User: The target is the bacterial acyl-CoA thioester hydrolase YciA: MSDDMPQPACGAHLRTVALPRDANASGDIFGGWTLSQMDLAGGTFAAAHSAKRVVTVRIDAVEFLKPVSVGDDVSVFCELEHEGDTSIAVRIEVWARVRTGDAPHKVTEGVFRYVAVGDDGKPTTES

The starting antibody Fv, numbered sequentially along each chain, is: VH: QVKLVQSGAEVKKPGASVKVSCKASGYTFTDDWIAWVRQAPGQGLEWIGEILDKYGLINYAQKFQGRATMTADTSTSTVYMELSSLRSEDTAVYYCARAGLVGPWFDVWGQGTTVTVSS VL: DIQMTQSPSSLSASVGDRVTITCQASQDSSKSINWYQQKPGKAPKLLIYYASSLQSGVPSRFSGSGSGTDYTFTISSLQPEDIATYYCQQLYRELFTFGGGTKVEIK

The predicted pose of the binder on its target:
């Protein structure tokens, strides 16, 4: 992974602002919120890639590098790590920028694994 | 507390099959991967495969493809591993282990089931 | 072929010594490396996950490091209760692979 923030042609796969309701008393965003943003972005990415409904089946170790603070601009970037017959591994990075700050910094990274499922919710290779 | 309890020791003859059970308690059984790992006497750990009951997903190590069969009974929170066409080299302690949704590491292990294959 | 090469296969050290065990993966593991302790007659116990993260309740004398294909497990000051066999484990795609194990004994 590069130390520089990804710059895909379409921008971040998810952008949001960290809100007070997702923070502890000191104003730091709890890790569960960050995981939910990663999963939302990763699931959307995997669904678009496969053109199918997907479900999350495994989250590889997530590295929490730096805290996210209330008011930070948060950008989530997804990249295809590996694709099997029904499974899709997505590499996900979370970057934060203080609204008054100059440069973004990576706060979290991990790999989320998704499986394409049919209408019955079971794994499928059919498109 | 989260716990995995396995069936008792088995003695089998070559060519037979063995079915080992692993009963989960203290959590939502279907949401986590259950893996099977064996250890022959004096030897290291060997991963056999894993099952995620919620979506019917099963992965087998290539060495065990075609000989190992994993199933789950949701109503009893029990996973089974059946190994067919037993040989003396299948003599081992067979462990089940849990890997949660977050993290591909085995944080809870069963007590082990000794399977002895002898004529 | 996915393989984990663990070294050494056995070692003896004195109480208080620094112990180092290495694992080399045949493929880039992207830090999907875990370390387990196993005492005779017992199931393995997770010590280190994701290359360097310490499992809850595990003493701080245990540590892990590494990236890519090369990973190291360290006991900073060997204690009598650390007599055990240690295993590394990789996840690469959908496959788990254990290293061959390192038996640690007290001199």
């Amino acid at each position: 992974m590069s130390d520089d923030m990804p710059q895909p042609a379409c921008g971040a796969h998810l952008r949001t602002v960290a809100l007070p309701r997702d923070a502890n008393a000191s104003g730091d965003i709890f890790g569960g919120w960050t995981l939910s943003q990663m999963d939302l972005a990763g699931g959307t990415f995997a669904a678009a890639h496969s053109a199918k409904r997907v479900v999350t089946v495994r989250i590889d170790a997530v590295e929490f590098l730096k805290p996210v603070s209330v008011g930070d601009d948060v950008s989530v970037f997804c990249e295809l790590e590996h694709e099997g017959d029904t499974s899709i591994a997505v590499r996900i990075e979370v970057w934060a920028r203080v609204r008054t700050g100059d440069a973004p910094h990576k706060v979290t990274e991990g790999v989320f694994r998704y499986v394409a499922v049919g209408d019955d919710g079971k794994p499928t290779t059919e498109s | 507390q989260v716990k995995l309890v396995q069936s008792g020791a088995e003695v089998k003859k070559p060519g037979a099959s063995v079915k080992v059970s692993c009963k989960a308690s203290g959590y939502t059984f279907t949401d986590d991967w259950i893996a099977w790992v064996r250890q022959a006497p004096g030897q290291g750990l060997e991963w056999i495969g894993e099952i995620l009951d919620k979506y019917g997903l099963i992965n087998y190590a290539q060495k065990f493809q075609g000989r190992a069969t994993m199933t789950a009974d949701t109503s009893t929170s029990t996973v089974y591993m059946e190994l067919s066409s037993l040989r003396s080299e299948d003599t081992a302690v067979y462990y089940c282990a849990r890997a949660g949704l977050v993290g591909p590491w085995f944080d809870v292990w069963g007590q082990g089931t000794t399977v002895t294959v002898s004529s | 072929d996915i393989q984990m090469t663990q070294s050494p296969s056995s070692l003896s050290a004195s109480v208080g010594d620094r112990v180092t065990i290495t694992c080399q993966a045949s493929q880039d593991s992207s830090k999907s490396i875990n370390w387990y302790q196993q005492k005779p007659g017992k199931a393995p116990k997770l010590l280190i996950y994701y290359a360097s993260s310490l499992q809850s309740g595990v003493p701080s004398r245990f540590s892990g490091s590494g990236s890519g294909t090369d990973y190291t497990f360290t006991i900073s000051s060997l204690q009598p209760e650390d007599i055990a066999t240690y295993y590394c484990q990789q996840l690469y795609r959908e496959l788990f692979t254990f290293g061959g194990g390192t038996k640690v004994e007290i001199k």

Reply: All structures and outcomes here are computed rather than measured, so real binding may differ.

User: The first step pairs VH L101T with VL L91M. VH L101 rests on target T56, V57 and R58 and shares a backbone hydrogen bond with I59; VL L91 grazes target R58, D60 and R113. Would the binder hold on more firmly?

Reply: No, far less firmly in the prediction, with no reliable pose. Small, polar threonine may cover this strand poorly, though either mutation could be responsible.

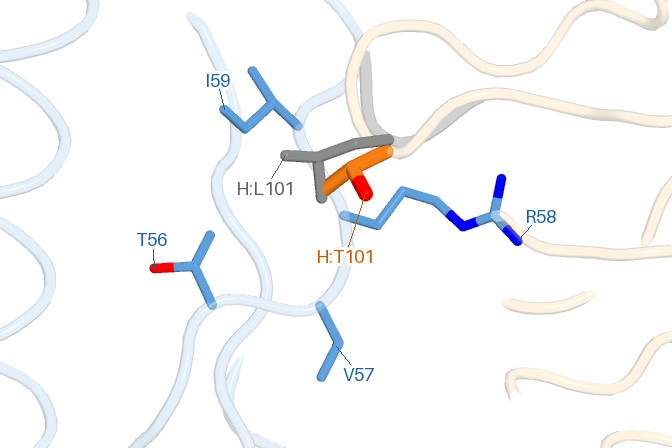
VH L101T beside target T56 to I59, with the old side chain gray, the new one orange and target residues blue. Here and below, any dashes link polar atoms that lie close in one sampled model; the text follows the consensus of the predictions, so the two can differ.

User: VH E50 and VL K31 form salt bridges with target R58 and E63, respectively. Would VH E50S with VL K31H strengthen binding?

Reply: No, predicted binding weakens sharply, and the binder's placement becomes uncertain. Serine and mostly neutral histidine probably cannot replace those charge pairs.

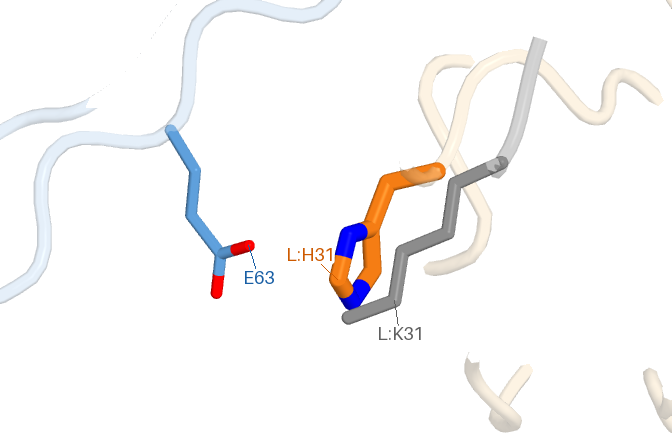
VL K31H beside target E63.

User: VH V102 lies against target I59, and VL L91 skims target R58, D60 and R113. Do VH V102F and VL L91F tighten or loosen the complex?

Reply: They loosen the modelled complex greatly, leaving no dependable structure. One or both rings may fit badly.

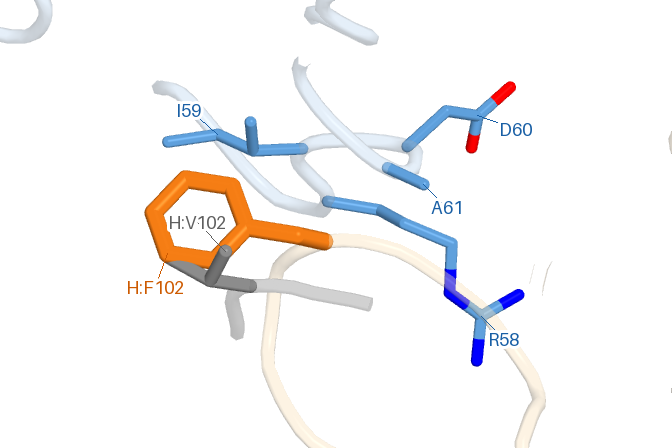
VH V102F overlaid on the earlier pose, near target R58 to A61.

User: VH G103 bonds backbone to backbone with target I59, and VL F96 leans on target R58. Would VH G103Y with VL F96K give a firmer hold?

Reply: No, a much weaker one is expected, with no clear pose. Tyrosine may crowd the backbone pairing, while lysine may repel the arginine.

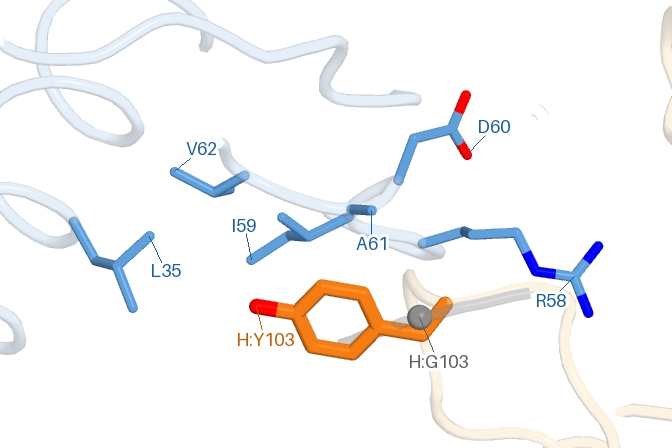
VH G103Y overlaid on the earlier pose, near target L35 and R58 to V62.

User: VH Y55 covers target V55 and V57, and VH L101 lines target T56 to I59. Would binding get stronger with VH Y55L and L101H?

Reply: No, it is predicted to weaken, and the new contacts are uncertain. Both mutations plausibly reduce nonpolar cover over this strand.

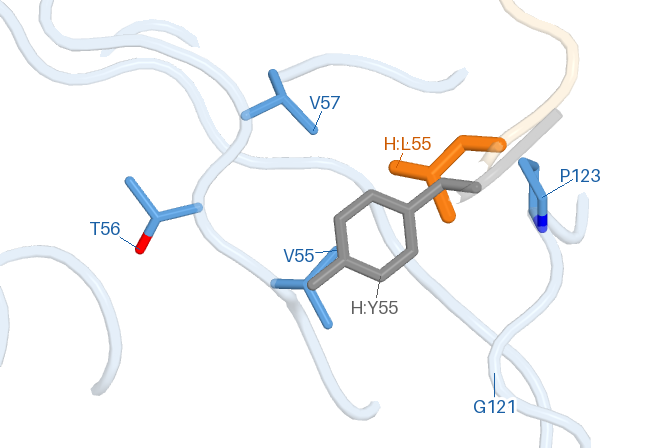
VH Y55L near target V55, T56, V57, G121 and P123.

User: What do VH L101I and VL L91Y do to the complex? The first leucine lines target T56 to I59; the second just reaches target R58, D60 and R113.

Reply: They tighten it in the model, making this the working design. VH I101 keeps the target V57 contact and I59 bond. VL Y91 presses on target R58 and hydrogen-bonds to R113, while VL Y50 gains a bond to target A61's backbone. A ring tipped with a hydroxyl probably suits the arginines, though neither mutation is tested alone.

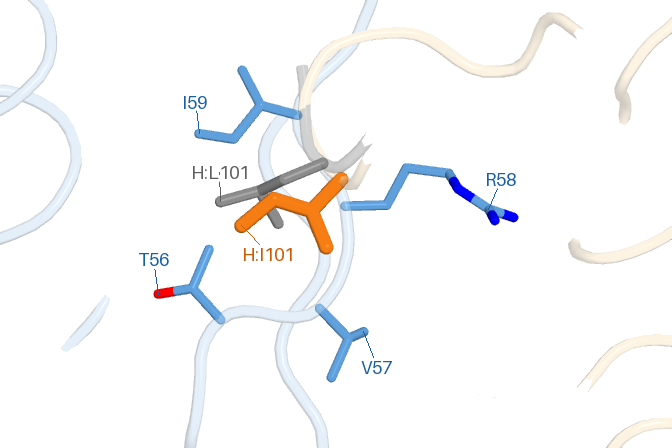
VH L101I beside target T56 to I59.

User: VH V102 now only brushes target I59; VL Y50 bonds to target A61 and rests on it and E63. Would VH V102R with VL Y50G grip more firmly?

Reply: No, the computed grip is far weaker, without a trustworthy pose. Glycine removes the ring and arginine brings charge to a hydrophobic spot, both likely costs.

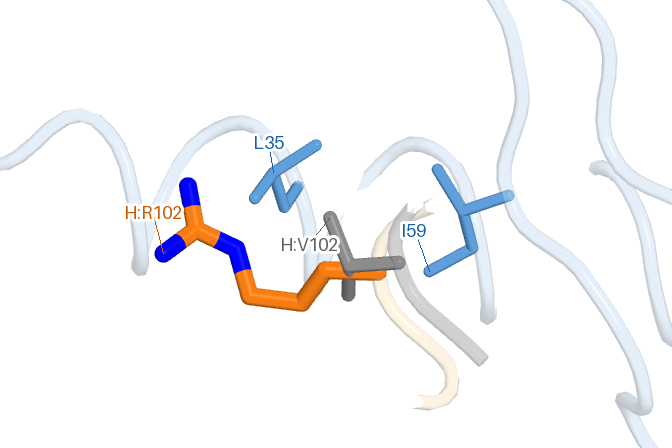
VH V102R near target L35 and I59.

User: VH L52 touches target V57, and VH L57 touches target V57, V115 and P123. Would VH L52I and L57P strengthen binding?

Reply: No, predicted binding falls steeply, and no convincing arrangement emerges. Proline or isoleucine's branching may distort CDR-H2 over this nonpolar patch.

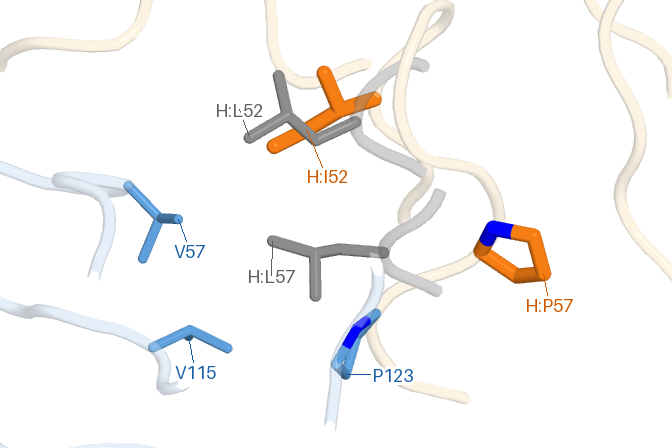
VH L57P and L52I overlaid on the earlier pose, near target V57, V115 and P123.

User: VH G100 grazes target R58, and VL S32 grazes target D60. Do VH G100P and VL S32L tighten or loosen things?

Reply: They tighten the modelled complex and join the working design. VL L32 settles against target D60 and VH P104 against target R58, though VL Y50 loses its backbone bond. VH P100 makes no lasting contact. Leucine may fill a gap while proline stiffens CDR-H3.

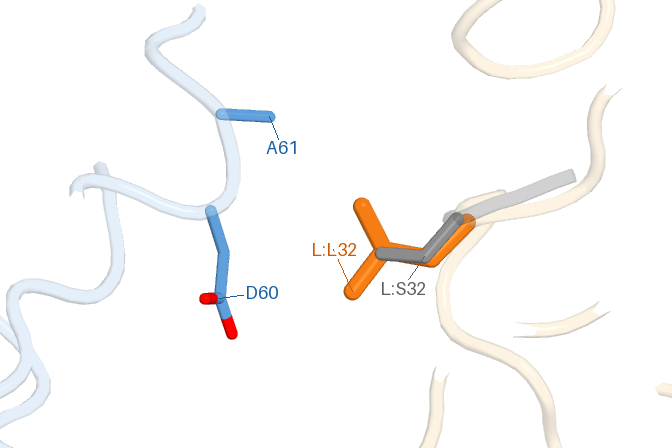
VL S32L beside target D60 and A61.

User: Neither VH F29 nor VL S30 consistently touches the target. Would VH F29I with VL S30R hold more firmly?

Reply: No, far less firmly by prediction, with no reliable placement. The contacts don't explain this, although the phenylalanine may support CDR-H1 from within.

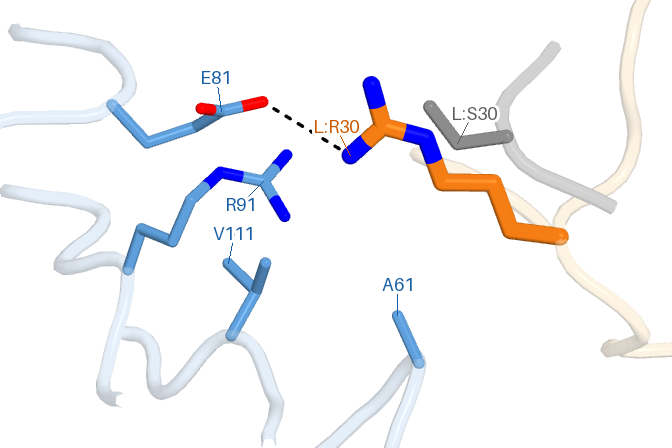
VL S30R near target A61, E81, R91 and V111.

User: VH V102 sits against target I59, while VL S29 has no stable contact. Would binding strengthen with VH V102I and VL S29I?

Reply: No, it is expected to weaken greatly. VH I102 still meets target I59, VH W105 gains target R58 and D60, and VL Y92's backbone bonds to target R113. However, VL K31 loses its salt bridge, and VH P104 and VL Y91 slip off target R58, suggesting a costly shift of the loops.

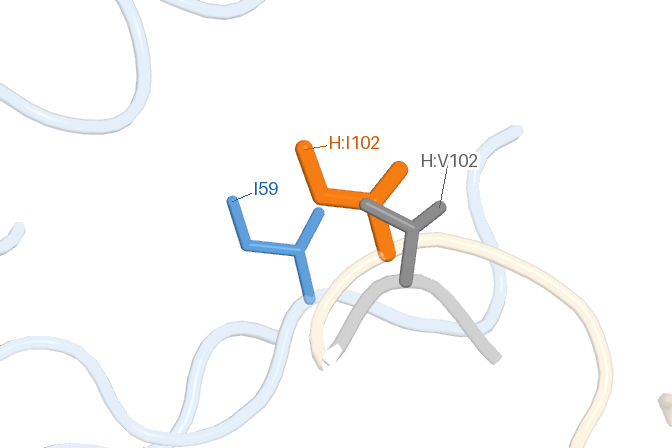
VH V102I beside target I59.

User: This step combines VH L57V, A99P and V102I. The leucine touches target V57, V115 and P123, the alanine skims target R58, and the valine meets target I59. Tighter or looser?

Reply: Tighter in the model, so this becomes the working design. VH V57 keeps target V115, VH P99 still skims target R58, and VH I102 spans target L35 and I59. VL Y91 and R93 gain hydrogen bonds to target R58 and H82, respectively. Meanwhile, VH I101 loses its hold on target V57 and I59, and VL F96 eases off target R58.

The larger isoleucine may fill the hydrophobic patch better, but it also features in the previous step's loss, so any benefit seems to depend on its companions.

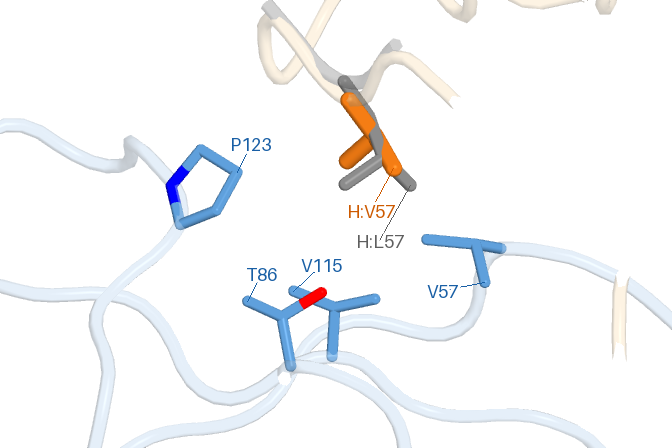
VH L57V near target V57, T86, V115 and P123.

User: VL S30 and L95 make no regular target contact. Would VL S30R with L95V give a firmer hold?

Reply: No, the predicted hold is about the same, and the working design stays. VL V95 remains off the interface. VL R30 forms a salt bridge with target E81 but lies against positively charged target R91, so attraction and repulsion may cancel.

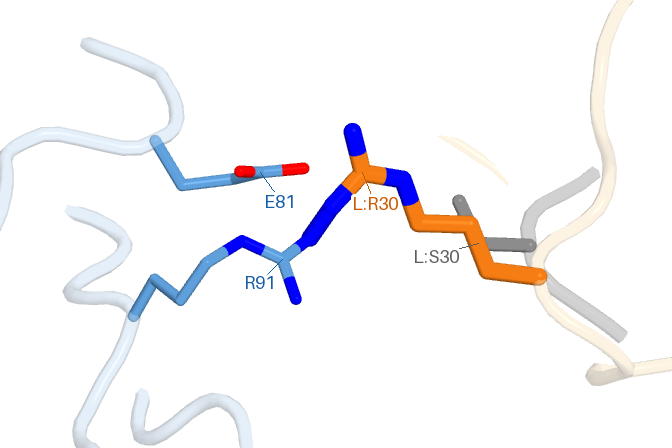
VL S30R beside target E81 and R91.

User: VL L32 rests on target D60, VL Y91 bonds to and lies against target R58 and R113, and VL F96 brushes target R58. Would VL L32S, Y91L and F96N strengthen binding?

Reply: No, computed binding weakens greatly. VL S32 hardly reaches target D60, VL L91 keeps only its packing against target R58, and VL N96 loses touch. VH I101 regains contact with target V57 to I59, apparently too little to offset the VL losses.

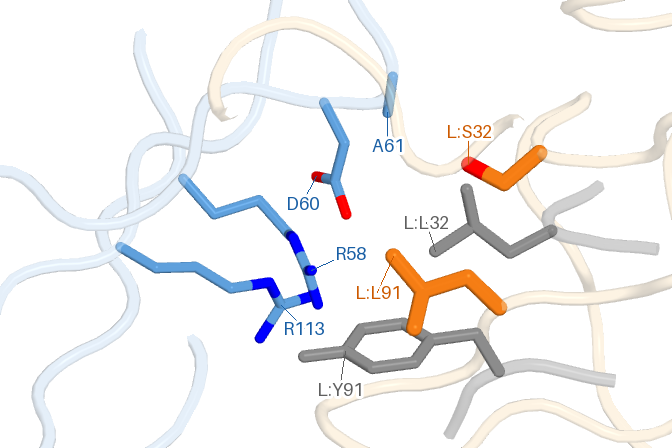
VL Y91L and L32S near target R58, D60, A61 and R113.

User: VH I102 spans target L35 and I59, VL L32 meets target D60, and VL Y91 engages target R58 and R113. Does VH I102L with VL L32F and Y91W tighten or loosen the complex?

Reply: It loosens the modelled complex severely, leaving no credible pose. Larger rings may crowd the site, and tryptophan lacks tyrosine's hydroxyl, but the individual effects cannot be separated.

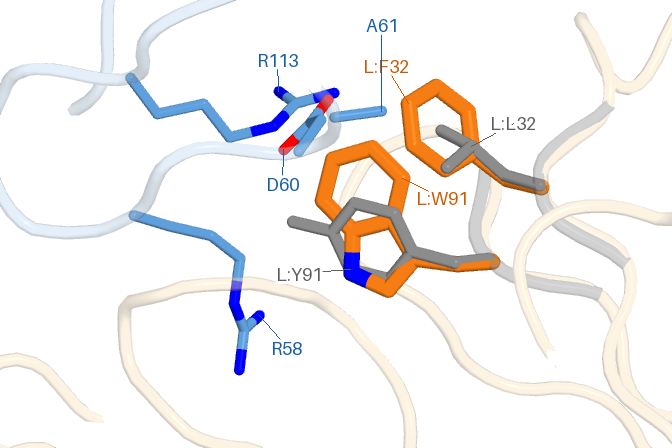
VL Y91W and L32F overlaid on the earlier pose, near target R58, D60, A61 and R113.

User: Which design comes out best overall?

Reply: The working design with VH L57V, A99P, G100P, L101I and V102I plus VL S32L and L91Y, which is predicted to bind far better than the start.

Its sequence is: VH: QVKLVQSGAEVKKPGASVKVSCKASGYTFTDDWIAWVRQAPGQGLEWIGEILDKYGVINYAQKFQGRATMTADTSTSTVYMELSSLRSEDTAVYYCARPPIIGPWFDVWGQGTTVTVSS VL: DIQMTQSPSSLSASVGDRVTITCQASQDSSKLINWYQQKPGKAPKLLIYYASSLQSGVPSRFSGSGSGTDYTFTISSLQPEDIATYYCQQYYRELFTFGGGTKVEIK

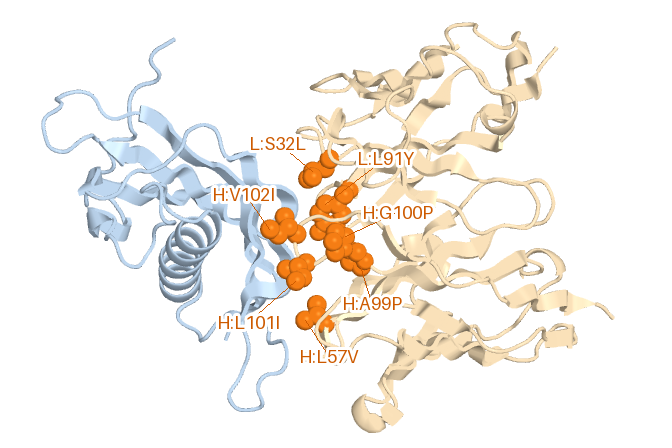
The final complex, with the target pale blue, the binder pale orange and side chains that differ from the start as orange spheres.

User: What does this target want from a binder?

Reply: The predictions favor a close fit along target V55 to E63. Hydrophobic VH W33, L52, Y55 and V57 cover target V55, V57 and V115, while branched VH I102 meets target L35 and I59. Tiny VH G103 pairs with the backbone of target I59.

On the charged side, they favor acidic VH E50 opposite target R58, basic VL K31 and aromatic VL Y50 beside target E63, VL Y91 bonding to target R58 and R113, and VL L32 against target D60. Polar VL R93 and E94 bond to target H82 and S87, and VH P99 and P100 may brace CDR-H3.

They disfavor combinations that remove the salt bridges, add bulk at VH G103, put polar residues at VH 101, place a ring or charge at VH 102, introduce proline at VH 57, or strip the tyrosine from VL 50 or 91. Every step changes several residues, so each single-position preference remains an inference.